# Fitting a minibinder to PRTRC system protein B

A tryptophan on a beta strand of PRTRC system protein B offers a binder a broad aromatic surface, with a second tryptophan and several charged residues nearby. An 88-residue minibinder met this site with a strand and a helix. All structures and binding outcomes here were computed by a predictive model, not measured.

Target sequence: MKIEIEKSMVEAAYRVACGNTKEVLTTLFGKENCKPSKATPTLDDYKTIQEYADACVALGCAPIDEGALRSVGVRKGIIALIKLETISRALWGRNYQPKPDAKGESRFYFPWFALWTESEINSTNDLVYIPVIDALGRLAGLGSAYTNNAPSTADAYVGSRLWQESSEKAKYFGQQFIGLWFDYLMCNVKKA

Starting binder: GSLLSKEEFDAFQEAVLAQIDKGGSVSVKAGDLELEIVFSPDGKHELSLTGPRHELSRDISPESLRDKEELHMIVEKVHRNLLAFEAR

Co-folded model of the target and the binder:
Amino acid sequence: MKIEIEKSMVEAAYRVACGNTKEVLTTLFGKENCKPSKATPTLDDYKTIQEYADACVALGCAPIDEGALRSVGVRKGIIALIKLETISRALWGRNYQPKPDAKGESRFYFPWFALWTESEINSTNDLVYIPVIDALGRLAGLGSAYTNNAPSTADAYVGSRLWQESSEKAKYFGQQFIGLWFDYLMCNVKKA
Amino acid sequence: GSLLSKEEFDAFQEAVLAQIDKGGSVSVKAGDLELEIVFSPDGKHELSLTGPRHELSRDISPESLRDKEELHMIVEKVHRNLLAFEAR
Repeated sequence: MKIEIEKSMVEAAYRVACGNTKEVLTTLFGKENCKPSKATPTLDDYKTIQEYADACVALGCAPIDEGALRSVGVRKGIIALIKLETISRALWGRNYQPKPDAKGESRFYFPWFALWTESEINSTNDLVYIPVIDALGRLAGLGSAYTNNAPSTADAYVGSRLWQESSEKAKYFGQQFIGLWFDYLMCNVKKA
Repeated sequence: GSLLSKEEFDAFQEAVLAQIDKGGSVSVKAGDLELEIVFSPDGKHELSLTGPRHELSRDISPESLRDKEELHMIVEKVHRNLLAFEAR
């Protein structure tokens, strides 16, 4: 017996499913049918910005030539910062205005990251993180899913170019692009 | 030092457990700092620690809120990070 189901119904079911139910849906319908087609990147919906190239499309600018930068000695962390700045502009949208001021009349949001030991990571599954190699377990990874907010006095942790206008955008910025944040923030560590 | 004494933390978690299925929030003050958990119907609760200039927040699962040792570790880690931001 064959059953016909619209892809939109499979997508809706997958979206609300949790745990093993997502695995069952993937087995029945295939991963490609559980997720919607990728939306065109746009400044009007920050969730359409899922990788560096999407930010470039939404902003209407050419992506950087990473190979050329590496050939003149620009290190991976600095390349990551360039990409993060472009992404930051795209996530703000059409009115990109992270402006420091000495009076601190506005508050801006930014992701913050914590370093985790092996014992800390092993005591929780509630963490988005990038694991690292450390034989002594003193550093097991860099974690995200956190936001900070502070007055716009230029006393912020990451500088105004990486500020966001809301907690949700800052959380997305840290979580969705955690690989770039790792490359920018961490030195002398090896990804697992 | 710790954000909360053992007695204060135990009382805080008991309040969290009593409230987690009812929604709303639970908060406690420790000097200039305020620890708060806001409950959401979708189970993506929010833990925040607010200082004089900074407010750190993160998502926290029901499972983490119910595990006393895990919650304590999370609270202390957020506390140490807030102190670092406030010292800048």

Each mutant carried one replacement and was compared with the parent, the best design up to that point.

## 1. M to K at position 73

The binder's helical M73 rested against target residues W116, E120 and T124. With lysine there, predicted binding was weaker, and the parent stayed. K73 only grazed the target's S119 and S123, suggesting that a charged tip suited this patch less than methionine's nonpolar chain.

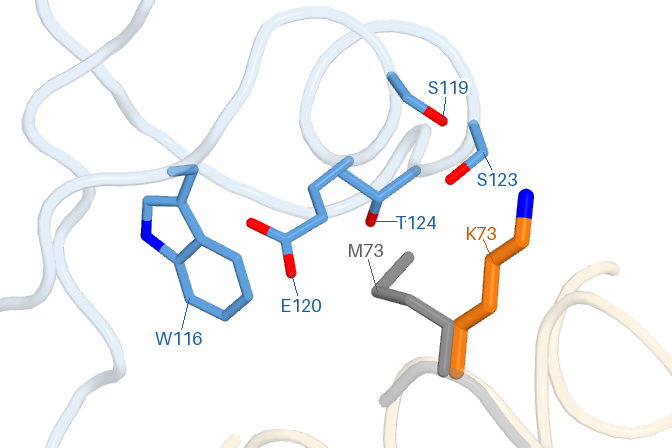
M to K at position 73 near W116, E120 and T124, with the old side chain gray, the new one orange and target residues blue. Throughout, dashed lines are the polar contacts of just the one model drawn; the text goes by what most predictions agree on, which may be fewer bonds.

## 2. D to Q at position 59

D59, on the binder's strand, formed a salt bridge with target K171. The glutamine mutant was predicted to bind more weakly and was dropped. Q59 hydrogen-bonded to K171, but a neutral amide probably could not make up for the lost charge attraction.

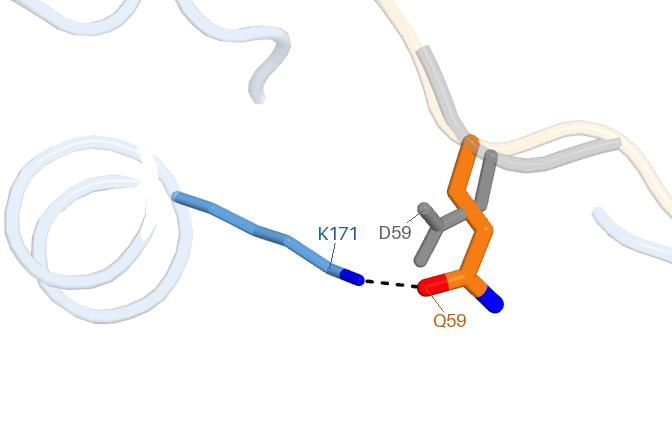
D to Q at position 59, beside target K171.

## 3. R to L at position 58

Next door on the strand, R58 hydrogen-bonded to the target's D126 and Y146 and made a salt bridge with D126. Leucine left predicted binding essentially unchanged, so the parent remained. L58 merely brushed target W112, A145 and Y146, which implied that arginine's polar bonds brought little net benefit.

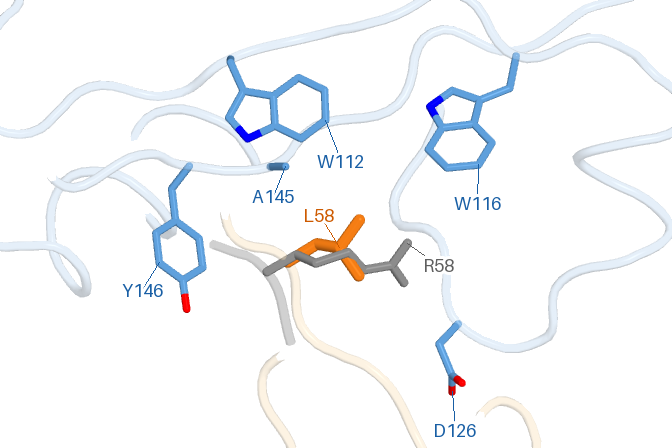
R to L at position 58, among target W112, D126, A145 and Y146.

## 4. K to R at position 77

From the binder's helix, K77 lay against target W116 and E120, formed a salt bridge with E120 and hydrogen-bonded to the L115 backbone. The predicted effect of arginine was negative, and it was not kept. R77 preserved both polar interactions but lost the close packing with E120, perhaps because its broad, flat tip fitted less well.

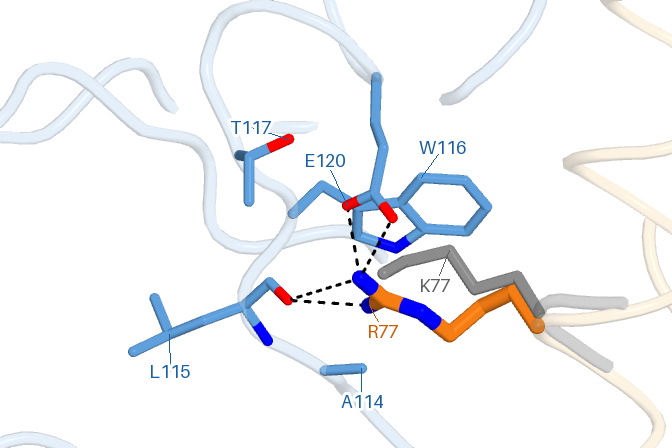
K to R at position 77, near target L115, W116 and E120.

## 5. D to Y at position 59

Here tyrosine replaced the aspartate paired with target K171. Predicted binding was weaker, so D59 stayed. Y59 leaned on the lysine, and binder E46 picked up a salt bridge to it, while binder S57 lost a hydrogen bond to target T147. As with glutamine, contact seemed a poor substitute for a negative charge at this position.

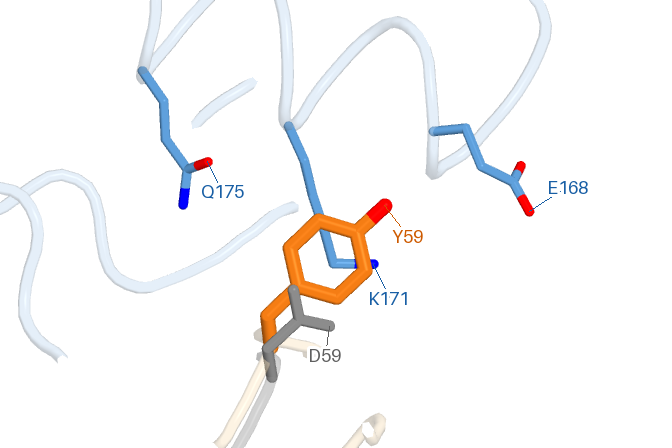
D to Y at position 59, near target E168, K171 and Q175.

## 6. R to F at position 58

Phenylalanine took the place of the arginine that bonded to target D126 and Y146. This mutant was predicted to bind much more tightly and became the parent. F58 settled against target W116 and D126. Its ring likely covered nonpolar surface on W116 that the smaller leucine had not reached, without the cost of shielding a charge from water.

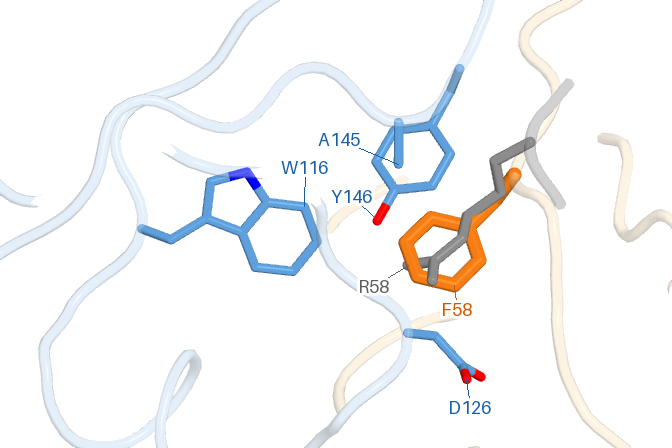
R to F at position 58, among target W116, D126, A145 and Y146.

## 7. M to K at position 73, with F58

In the new parent, M73 still touched target W116, E120 and T124. Predicted binding was far weaker with lysine, which was discarded. K73 again only skimmed target S119 and S123. Although E120 was close, no salt bridge appeared to offset the lost packing.

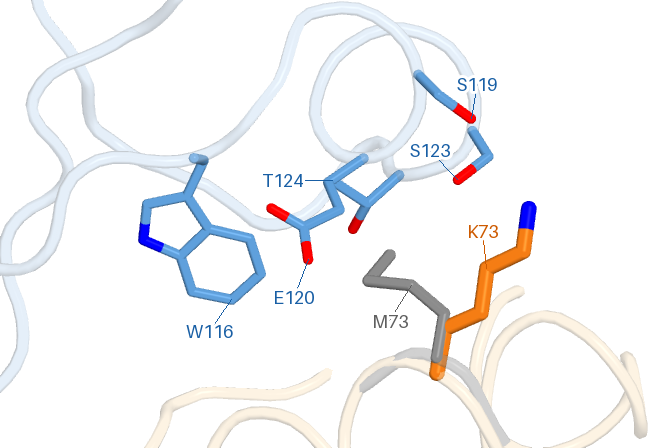
M to K at position 73, with target W116, S119, E120, S123 and T124.

## 8. N to F at position 81

The binder's helical N81 sat against target W112. Phenylalanine had a strongly negative predicted effect, leaving the parent in place. F81 touched W112 and also A114, but binder residues F58, S61 and S64 all lost interactions with target D126. The bulky ring may have nudged the binder out of position.

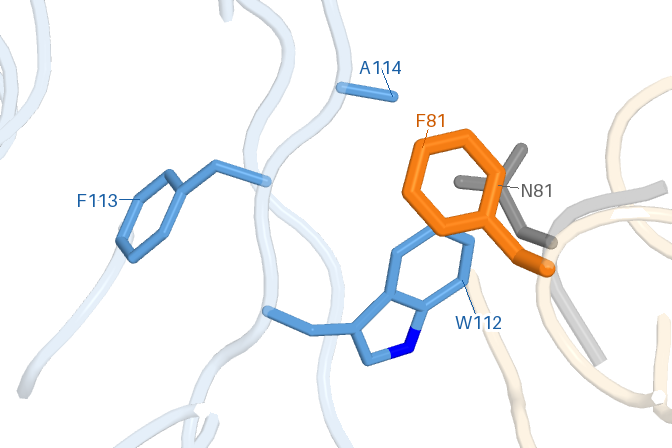
N to F at position 81, beside target W112, F113 and A114.

## 9. I to N at position 74

I74, also on the helix, made only glancing contact with target T124. The asparagine mutant was predicted to bind far more weakly and was set aside. N74 scarcely reached target W116, while binder M73 lost contact with W116 and T124, and F58 with D126. A nonpolar residue here probably supported its neighbors.

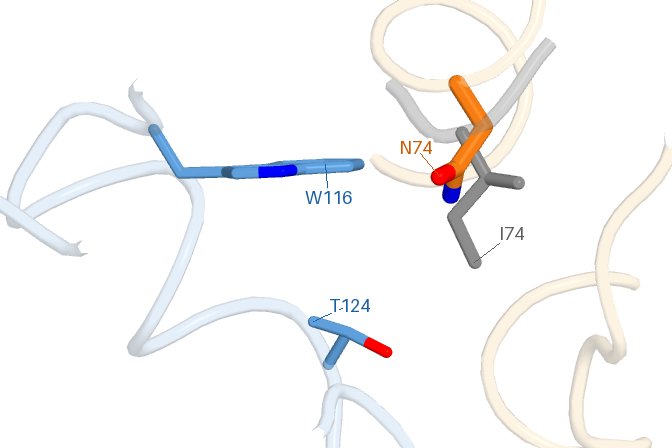
I to N at position 74, near target W116 and T124.

## 10. S to D at position 61

At the end of the binder's strand, S61 hydrogen-bonded to target D126 through both backbone and side chain. Aspartate made predicted binding much weaker, so serine stayed. D61 put one negative charge beside another, and the hydrogen bonds from binder positions 61 and 64 to D126 disappeared. Repulsion was the likely cause.

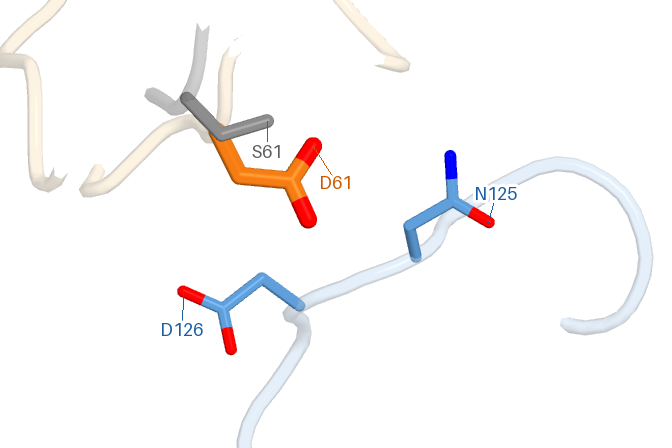
S to D at position 61, beside target N125 and D126.

## 11. I to L at position 74

This mutant exchanged the isoleucine that grazed target T124 for its isomer. The predicted effect was neutral, and I74 was retained. L74 nestled against target W116. Together with the asparagine result, this suggested that nonpolar character mattered more here than exact branching.

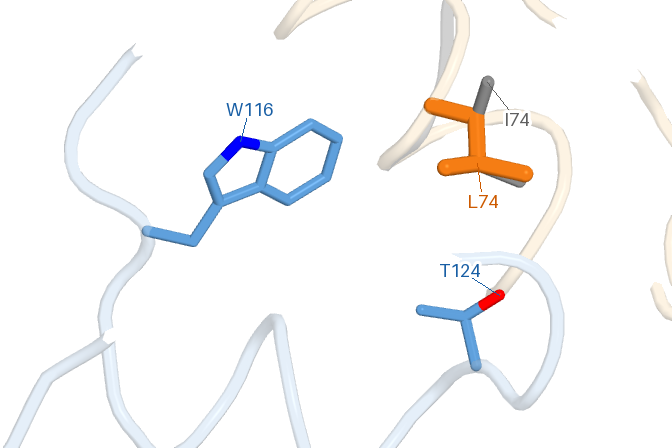
I to L at position 74, near target W116 and T124.

## 12. K to R at position 77, with F58

The parent's K77 still engaged target L115, W116 and E120. With arginine, predicted binding was far weaker, and the replacement was dropped. R77 again kept the polar bonds but lost packing with E120, and binder V78 came away from target W112. Shape apparently mattered as well as charge.

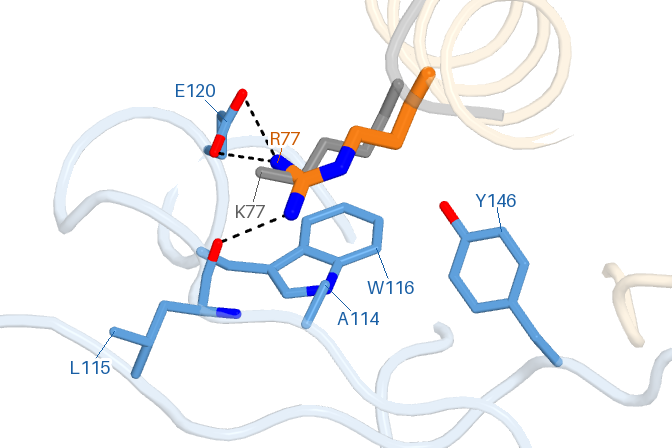
K to R at position 77, with target L115, W116 and E120.

## 13. R to I at position 53

R53, in a binder loop, hydrogen-bonded through its backbone to target R107. Isoleucine made little difference to predicted binding and was not adopted. I53 kept that bond, which needed no particular side chain, and added contact with target P151 to no evident benefit.

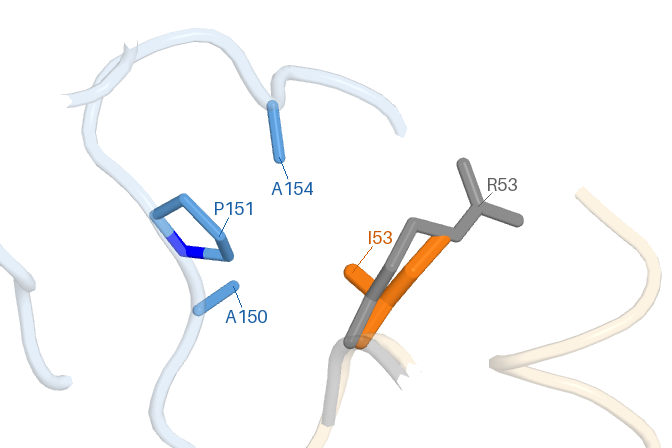
R to I at position 53, near target A150, P151 and A154.

## 14. L to I at position 56

On the binder's strand, L56 touched target W112 and N148. The isoleucine mutant was predicted to bind more weakly, so the parent stood. I56 held W112 but lost N148, and binder V78 also lost contact with W112. Branching nearer the backbone may have disturbed the fit around this tryptophan.

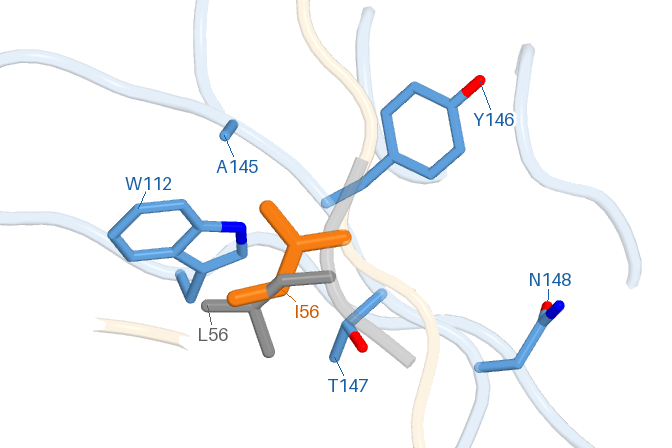
L to I at position 56, near target W112 and N148.

## 15. F to W at position 58

The parent's F58 lay against target W116 and D126. Enlarging it to tryptophan had a negative predicted effect, and phenylalanine stayed. W58 reached target W112, W116, L127 and A145 but left D126. Despite its wider reach, the double ring was perhaps too large to sit comfortably.

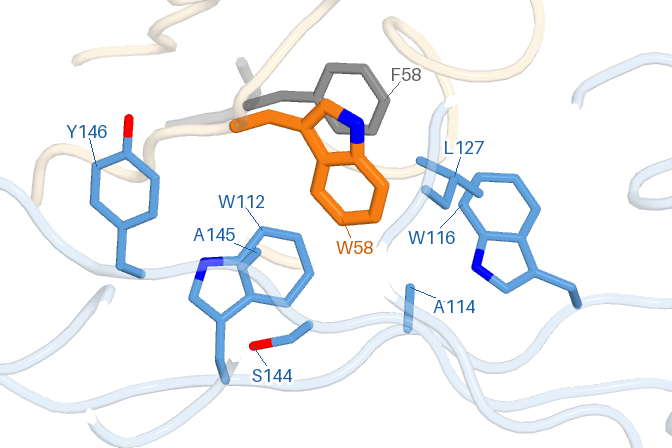
F to W at position 58, among target W112, W116, L127 and A145.

## 16. P to T at position 62

P62, in a binder helix just past the strand, had no consistent contact with the target. Predicted binding was stronger with threonine, and this mutant became the parent. T62 had no lasting target contact either, so its contacts did not explain the gain. Removing proline's rigid ring may have let the nearby backbone adjust.

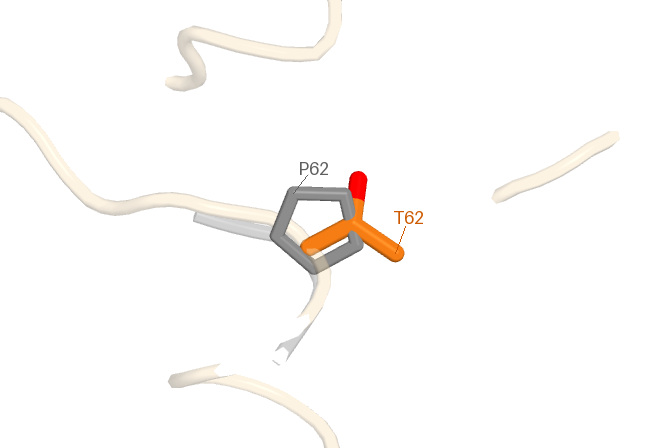
P to T at position 62, with no target residue close enough to be drawn.

## What this target wants

The best design combined R to F at position 58 with P to T at position 62, and was predicted to bind much more tightly than the starting binder.

Final binder: GSLLSKEEFDAFQEAVLAQIDKGGSVSVKAGDLELEIVFSPDGKHELSLTGPRHELSFDISTESLRDKEELHMIVEKVHRNLLAFEAR

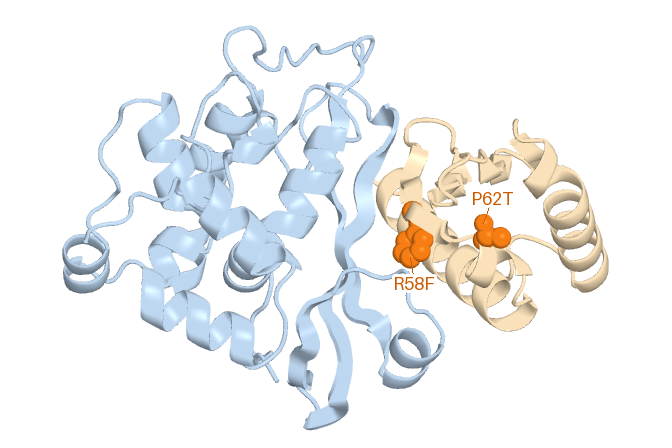
The final complex, with the target pale blue, the binder pale orange and the changed side chains as orange spheres.

The predictions favored well-fitted cover for the target's tryptophans. Around W116, that meant phenylalanine at binder position 58 and methionine at 73, supported by isoleucine or leucine at 74. At W112, leucine was preferred to isoleucine at 56, and asparagine to phenylalanine at 81.

Around this patch, the predictions favored matched polar partners: binder D59 for target K171, K77 for E120 and the L115 backbone, and S61 for D126. Threonine did better than proline at binder position 62, while 53 tolerated a very different side chain.

They argued against lysine at 73, a polar residue at 74, a neutral one at 59 and an acid at 61. Extra bulk at 77 or 81, or a ring larger than phenylalanine's at 58, also weakened predicted binding, even when it added contacts.